The binder covered a surface of a phage tail protein from Nostocaceae where strands and loops from the start of the chain, including a proline-rich stretch, lie beside a helix and loop near its end.

Target sequence: MAIYYRQQLYQNGVLISTTYLNSDGNPQPTGFTPLSTDIISSTPPPFLPDWANFNRAMISDTGYNRIANATLNQRAVSRLETIVTPAGYTDGIDNKDYPLVKACWDLIVTGLPLLNKVNAAEIAAWNAIASAAFMQFKFDSDGKMVLI

The starting design was a 68-residue minibinder: SNRYLLFQQYFMNASSPEGFRIVAELLEHLSREQAREILEYFVPGIDSPAYSEAQREFLRELKRKYLQ

Folding the sequences together gives this model.
């Protein structure tokens, strides 16, 4: 007896895919069928990253506004804000260049003068914002972006 | 990392006792260290306006269970 989490994706009200995840969150192969004795927990449909929500929250975030103003890497601020706007979805697929987003973000952080380094409260707020917007990254204890 | 995304999806979509029960069950299938590694990215921001009151209440419960 095993436990699986069933993810079902709908498009226009039509079921287009079903995925089973094991207890570690790993997807099972296409065509996998649980045993009748297995326990199945349904999941909500997966959410695509909500870049409009993320961007809106970050622009209002005191911590982000502080580092965007304090960093010596002002060009990285301009590039980051350009590449995260607008949202680029095609058929429900997120088209953002995550390595480039991370590169720009990390330059903002590394460009902070010693007396203006990120702090734990700022990082905690950014992680809450990213999670609420279903971003596929988080921020480590140095404030660097970690792609998931 | 798949565990992190799975927790994020269930938790950030949770609004009812049934939703939170599923999140609790997901964490119970992990080792305590695996659960702590995930929760260290959520619990420090517990007072963020990004969370609903129900989510904050649940995070307080998870903090007591996993992060004392």
């Amino acid at each position: 007896m095993a436990i699986y989490y069933r993810q079902q994706l709908y498009q226009n009200g039509v079921l287009i895919s079903t995925t089973y995840l094991n207890s570690d969150g790993n997807p099972q192969p296409t065509g996998f069928t649980p045993l009748s004795t297995d326990i199945i927990s349904s999941t909500p449909p997966p959410f695509l990253p909500d870049w409009a929500n993320f961007n809106r929250a970050m622009i209002s975030d005191t911590g982000y506004n502080r580092i965007a103003n304090a960093t010596l890497n002002q060009r990285a601020v301009s590039r980051l804000e350009t590449i995260v706007t607008p949202a680029g979805y095609t058929d429900g697929i997120d088209n953002k260049d995550y390595p480039l987003v991370k590169a720009c973000w990390d330059l903002i952080v590394t460009g902070l003068p010693l007396l203006n380094k990120v702090n734990a409260a700022e990082i905690a707020a950014w992680n809450a914002i990213a999670s609420a917007a279903f971003m596929q990254f988080k921020f480590d204890s140095d404030g660097k972006m970690v792609l998931i | 990392s798949n565990r992190y995304l799975l927790f994020q999806q269930y938790f950030m979509n949770a609004s009812s006792p049934e939703g939170f029960r599923i999140v609790a069950e997901l964490l119970e299938h992990l080792s305590r260290e695996q659960a702590r590694e995930i929760l260290e990215y959520f619990v420090p921001g517990i007072d963020s306006p990004a969370y609903s009151e129900a989510q904050r209440e649940f995070l307080r419960e998870l903090k007591r269970k996993y992060l004392q």

Its first helix supplied most of the interface, with further contacts from the second and third helices and the loops. All structures and changes in binding described here came from computation, not experiment. Each step was made on, and compared with, the best design up to that point, called the parent sequence.

## Step 1: Y4F

Y4F, in the binder's first helix, came out behind in the prediction and was dropped. Without its hydroxyl, the ring still lay against the target's Lys138 and Ile148. Farther along the helix, binder Tyr10 lost its hydrogen bond to the backbone of target Ser42 and its contact with Pro44, so the cost may have been indirect.

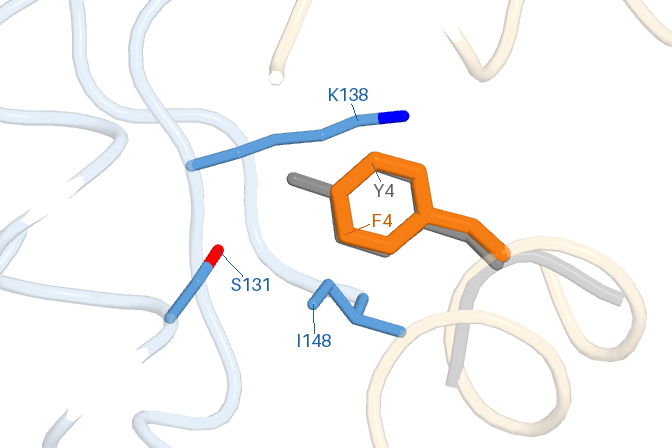
Y4F, with the old side chain in gray, the new one in orange, and target Ser131, Lys138 and Ile148 in blue. In every panel, a dashed line is a polar contact in that particular model; the description keeps to bonds found in a majority of the models.

## Step 2: Q8N

With Q8N, also in the first helix, predicted binding was essentially unchanged. Glutamine had touched target Ser131 and Phe134 and hydrogen-bonded to the Met135 backbone. The shorter asparagine engaged only Ser131, bonding to its side chain and backbone. These new bonds may have offset the lost reach, and the parent sequence kept Gln8.

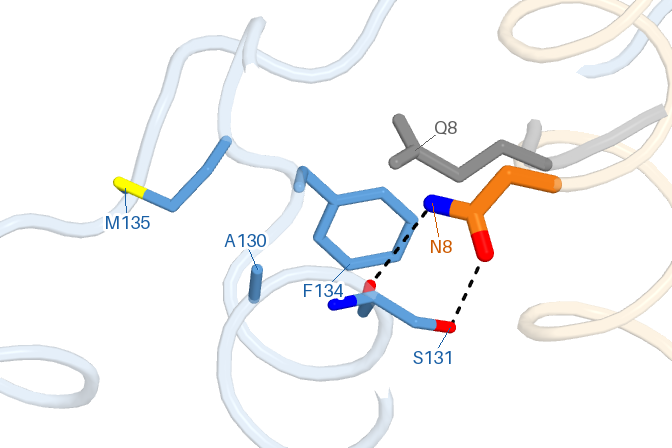
Q8N beside target Ala130, Ser131, Phe134 and Met135.

## Step 3: E40D

The third-helix substitution E40D made no appreciable difference to predicted binding and was not adopted. Neither glutamate nor aspartate had a lasting contact with the target, so shortening the side chain while keeping its charge probably altered little at the interface.

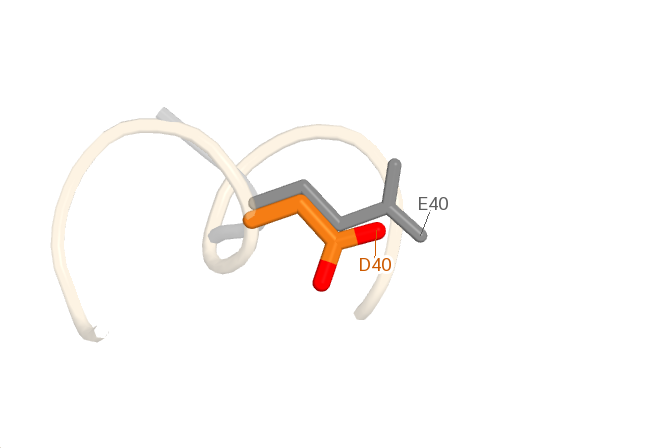
E40D, with no target residue near enough to be drawn.

## Step 4: Y4F and P49S

Together, Y4F and P49S were predicted to weaken binding greatly, and the starting design stayed in place. Binder Phe4 kept the tyrosine's contacts with target Lys138 and Ile148, while loop position 49 had no steady partner as proline or serine. The loss exceeded that of Y4F alone, which the contacts did not readily explain. Removing the rigid proline may have loosened the loop.

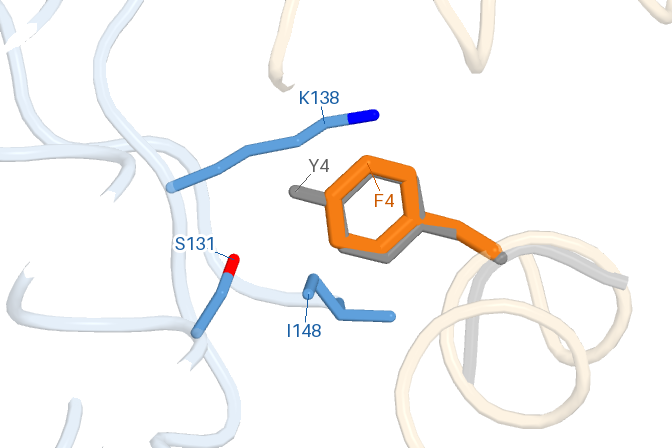
Y4F near target Ser131, Lys138 and Ile148.

## Step 5: Y4F and Y10L

Combining Y4F with Y10L gave a better predicted binder, and both substitutions entered the parent sequence. Position 4 kept its partners. At position 10 in the first helix, tyrosine had bonded to the backbone of target Ser42 and rested on Thr43 and Pro44, whereas leucine settled against Tyr5 and Thr43. Binder Leu6 also gained contact with target Ser23 and Gly25, as did binder Gln9 with target Phe134.

Since Y4F alone had been unfavorable, the gain pointed to Y10L. A smaller nonpolar side chain against the target's Tyr5 ring may have let the helix sit more snugly.

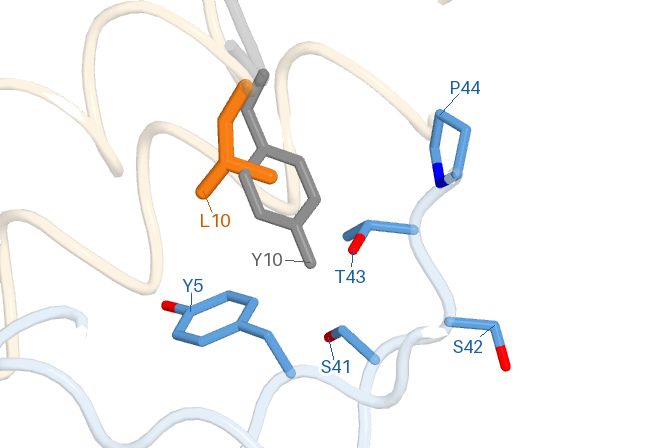
Y10L among target Tyr5, Ser41, Ser42, Thr43 and Pro44.

## Step 6: L6V

L6V was computed to be strongly unfavorable and was discarded. From the first helix, leucine had reached target Tyr5, Ser23 and Gly25, but valine, a carbon shorter, only grazed Tyr5 and Ser23. The hydrogen bonds from binder Asn2 to target Asn26 and between the backbones of binder Arg3 and target Asp24 also disappeared. Leucine's reach thus seemed to help seat the start of the helix on this target loop.

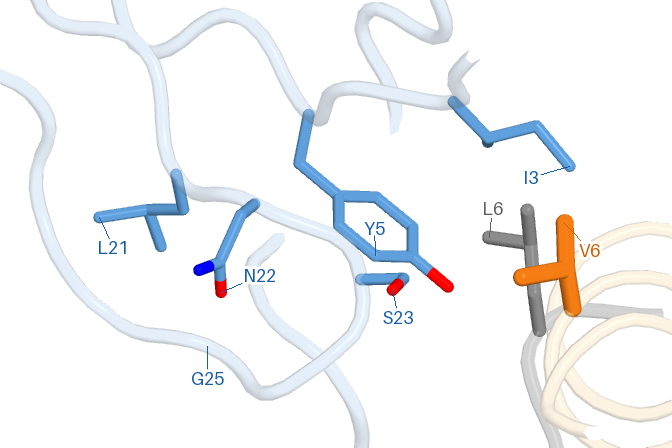
L6V with target Ile3, Tyr5, Leu21, Asn22, Ser23 and Gly25.

## Step 7: R3K and Q8K

The pair R3K and Q8K came out far behind in the prediction. In the parent sequence, which was retained, Arg3 formed a salt bridge with target Asp24, and Gln8 bonded to the backbone of target Met135. The variant could not be placed reliably on the target. Lysine preserved the charge at position 3 and added one near target Phe134 at position 8, but the two effects could not be separated.

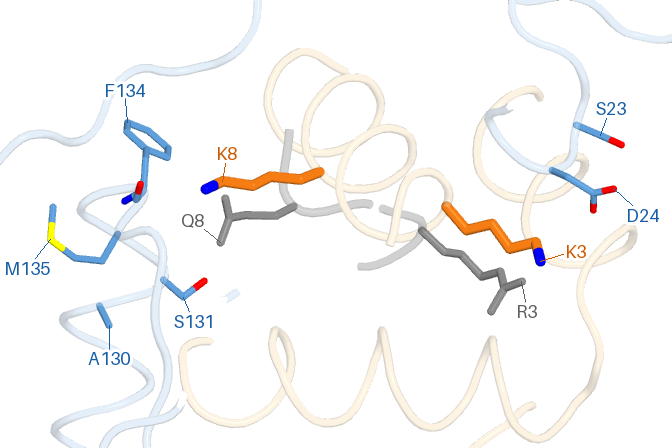
R3K and Q8K with target Ser23, Asp24, Ala130, Ser131, Phe134 and Met135.

## Step 8: N2D and L10Q

With N2D and L10Q, predicted binding was sharply reduced, and neither was kept. Binder Asn2 had bonded to target Asn26, and Leu10 had rested against target Tyr5 and Thr43. The variant's position was too uncertain to assign new contacts. A negative charge near target Asp24, a polar amide in leucine's place, or both could have been responsible.

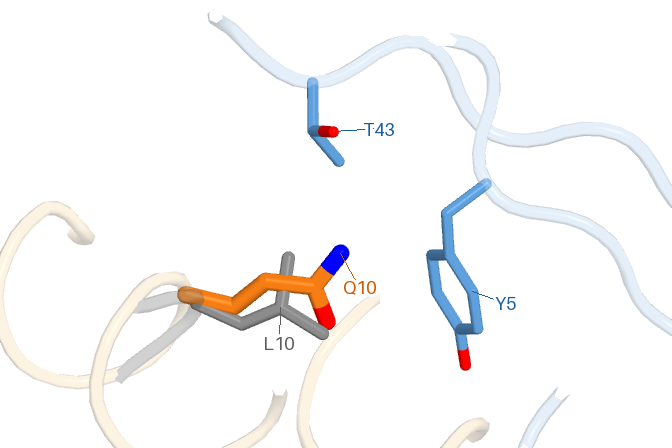
L10Q, with the variant laid onto the earlier design's pose, beside target Tyr5 and Thr43.

## Step 9: Q8Y and M12L

Q8Y with M12L made a much poorer predicted binder, which was set aside. Binder Gln8 and Met12, a helical turn apart, had shared target Ser131 and Phe134, with methionine also touching Ala132. No dependable model of the new complex emerged. A bulky ring or a branched leucine might have crowded this patch, though neither was tested alone.

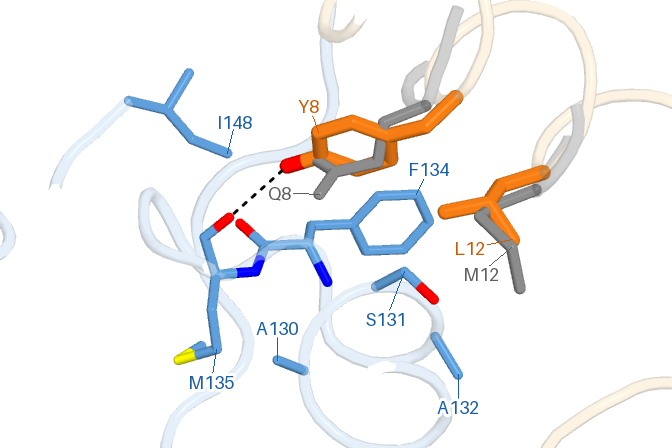
Q8Y and M12L with target Ala130, Ser131, Ala132, Phe134, Met135 and Ile148.

## Step 10: Q8L and Y51L

Introducing Q8L and Y51L was predicted to weaken binding severely, so the parent sequence stood. Leucine could not reproduce the side-chain hydrogen bond from binder Gln8 to target Met135, and at loop position 51 it replaced a ring that had covered target Ala128. With the variant's placement unresolved, either change might have mattered.

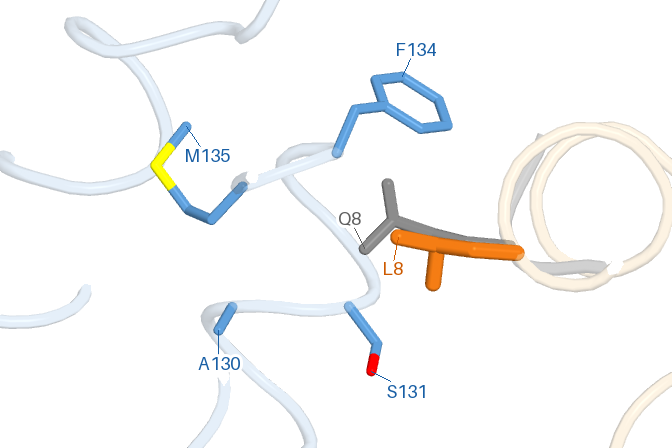
Q8L next to target Ala130, Ser131, Phe134 and Met135.

## Step 11: R3A and E25P

R3A plus E25P was computed to be highly unfavorable and was not carried forward. Binder Ala3 kept the backbone hydrogen bond and contact with target Asp24 but could not form arginine's salt bridge. In the binder's second helix, Pro25 touched target Ile3 as glutamate had, although proline tends to distort helices. The lost charge pair and helix strain were both plausible causes.

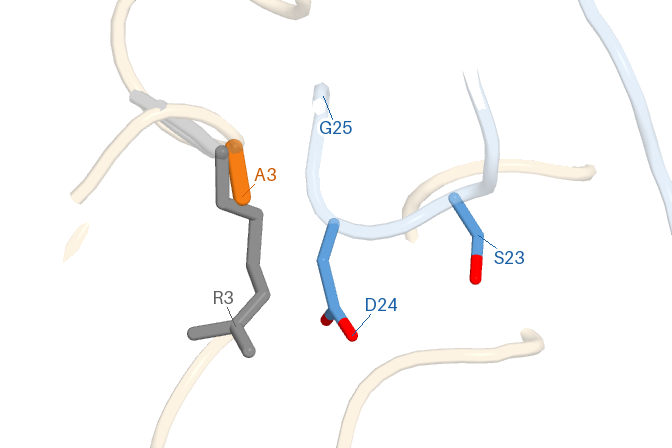
R3A beside target Ser23, Asp24 and Gly25.

## Step 12: N13R

N13R, in the first helix, was predicted to strengthen binding and joined Y4F and Y10L in the parent sequence. Asparagine had touched target Phe47 and Phe134. Arginine kept both, reached Pro44 and hydrogen-bonded to the Pro45 backbone. Elsewhere, binder Gln8 gained a hydrogen bond to target Ser131, and binder Leu30 met target Ser23.

A proline-rich loop offers nonpolar rings and backbone carbonyls but few hydrogen-bond donors. Arginine probably suited it because its long stem can lie along the rings while its tip donates to a carbonyl.

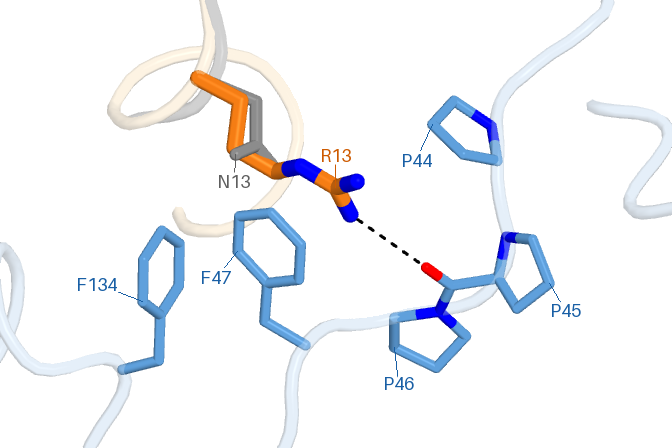
N13R with target Pro44, Pro45, Pro46, Phe47 and Phe134.

## Step 13: Q9L

Q9L fell far behind the parent sequence in the prediction and was dropped. Binder Gln9 had nestled against target Pro46, Phe47 and Phe134 while bonding to the Phe47 backbone. Leucine only brushed these and nearby residues, and the bonds from binder Gln8 and Arg13 to target Ser131 and Pro45 were lost. Although the side chains of this patch are largely nonpolar, glutamine's amide apparently helped hold the helix in register.

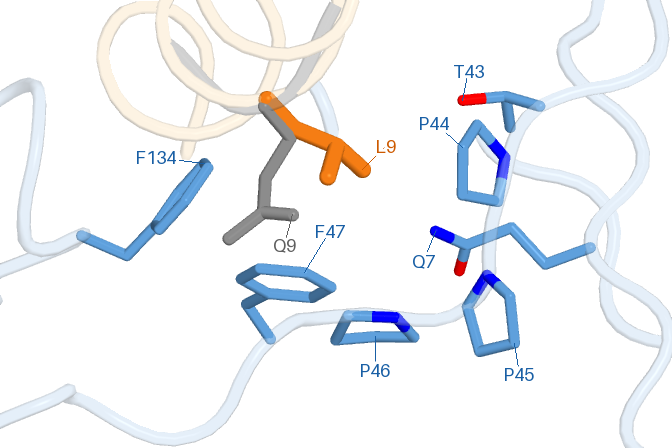
Q9L amid target Gln7, Thr43, Pro44, Pro45, Pro46, Phe47 and Phe134.

## Step 14: L6H

After L6H, predicted binding was greatly reduced, and leucine stayed. Histidine maintained none of leucine's contacts with target Tyr5, Ser23 and Gly25. The binder shifted, and its Asn2 and Arg3 lost hydrogen bonds to target Asn26 and Asp24. Taken with L6V, this suggested a site that needed both leucine's length and its nonpolar shape.

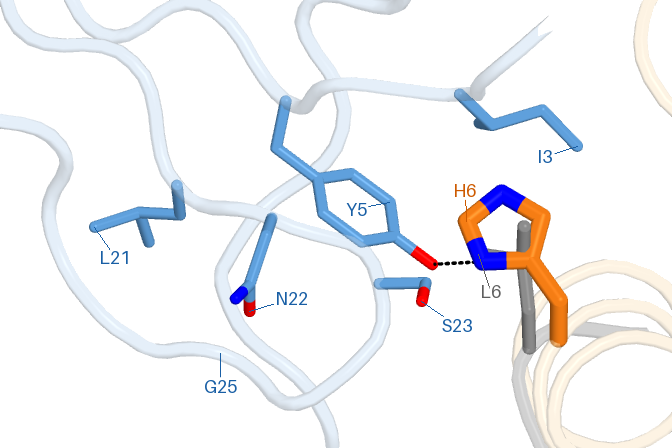
L6H near target Ile3, Tyr5, Leu21, Asn22, Ser23 and Gly25.

## Step 15: L6T and G45I

The design carrying L6T and G45I was a far poorer predicted binder and was not kept. Its arrangement on the target remained uncertain. Threonine is short and branched like valine, so it may likewise have underfilled the space by target Tyr5. Binder Gly45, in a loop, had only skimmed target Ala124 and Ala128, perhaps leaving little room for isoleucine. Neither substitution could be singled out.

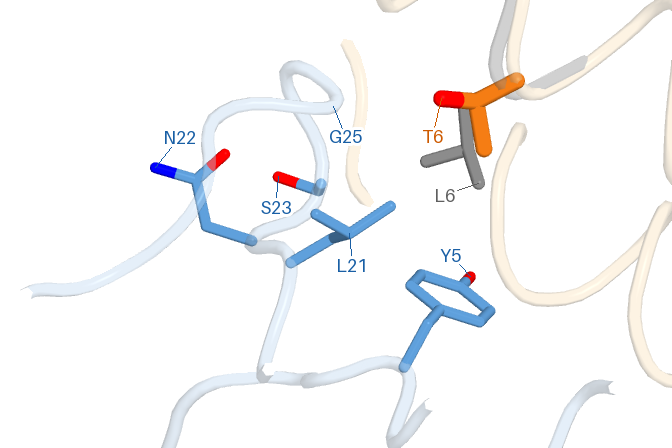
L6T, with the variant superimposed on the earlier design's pose, near target Tyr5, Leu21, Asn22, Ser23 and Gly25.

## Step 16: F42N

In the third helix, F42N was computed to be very unfavorable, leaving the parent sequence as it was. Phenylalanine had leaned on target Ser131, and with asparagine no trustworthy bound arrangement was found. That contact seemed modest for so large a loss, so the ring may also have supported the binder's own fold.

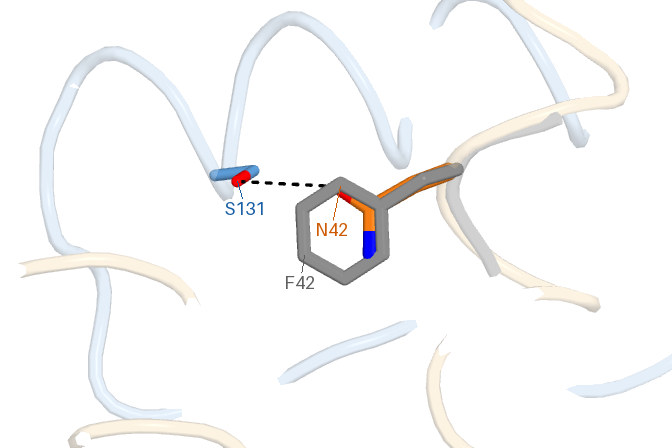
F42N beside target Ser131.

## Step 17: R13H

R13H was predicted to weaken binding, so arginine remained. Histidine still touched target Phe47 and Phe134, as the original asparagine had, but gave up Pro44 and the bond to the Pro45 backbone. Binder Gln8 also lost its bond to target Ser131. This supported the idea that arginine's advantage lay in its reach.

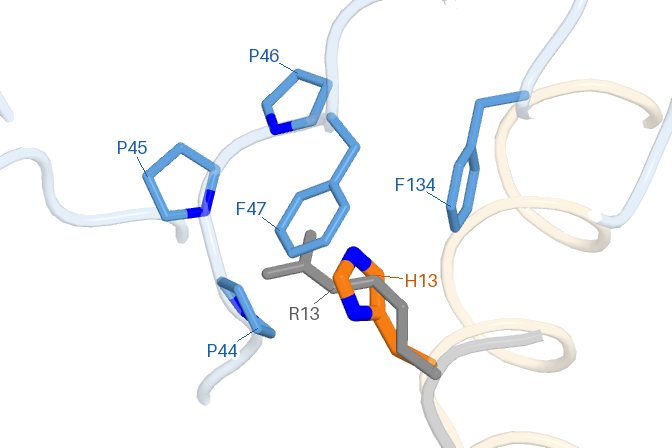
R13H with target Pro44, Pro45, Pro46, Phe47 and Phe134.

## Step 18: L10K

L10K came out far behind in the prediction and was discarded. Leucine had fitted against target Tyr5 and Thr43, whereas the lysine variant could not be positioned with confidence. Burying a charge at that nonpolar contact was a likely cost.

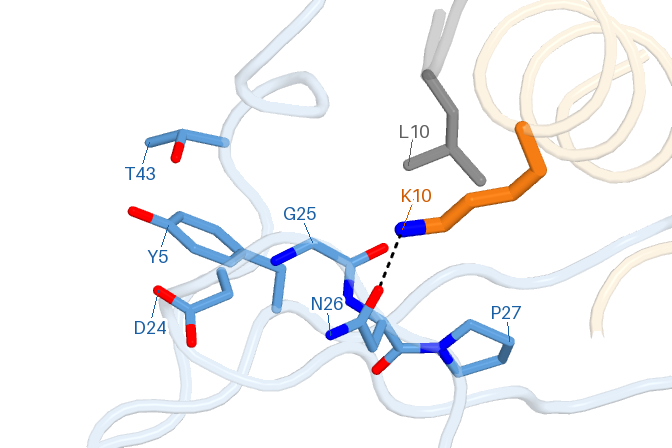
L10K among target Tyr5, Asp24, Gly25, Asn26, Pro27 and Thr43.

## What the predictions favored

The best design carried Y4F, Y10L and N13R. It was a far better predicted binder than the start, and its interface was modelled with confidence.

Final sequence: SNRFLLFQQLFMRASSPEGFRIVAELLEHLSREQAREILEYFVPGIDSPAYSEAQREFLRELKRKYLQ

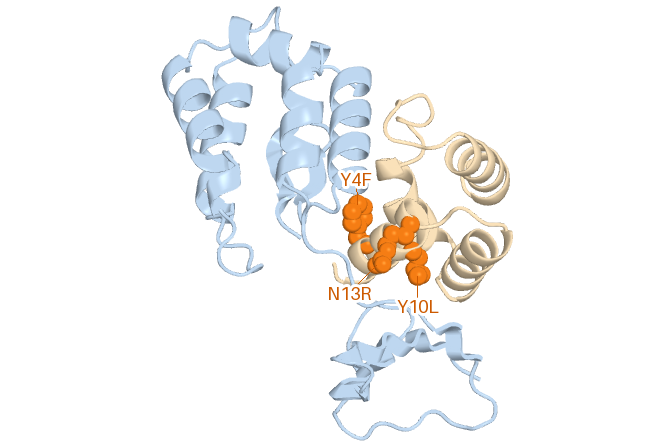
The whole final complex, with the target in pale blue, the binder in pale orange, and the side chains changed by Y4F, Y10L and N13R as orange spheres.

The predictions favored an interface carried by the binder's first helix, with leucines at positions 6 and 10 against target Tyr5. They also favored long hydrogen-bonding side chains, Gln9 and Arg13, that lay along the target's proline-rich loop and bonded to its backbone. Binder Phe42 was worth preserving, and position 4 offered a ring to target Lys138 and Ile148, with no evidence that phenylalanine was better than tyrosine. Position 8 accepted either glutamine or asparagine near target Ser131. Binder Arg3, paired with target Asp24, and binder Met12, against target Phe134, also appeared useful, although they were only changed alongside other residues.

The predictions argued against a shorter or polar side chain at position 6, loss of the amide at 9, lysine at 10, a shorter reach at 13, and a small polar residue at 42. Overall, they favored close nonpolar packing around the target's Tyr5, together with polar side chains long enough to reach its exposed loop backbone.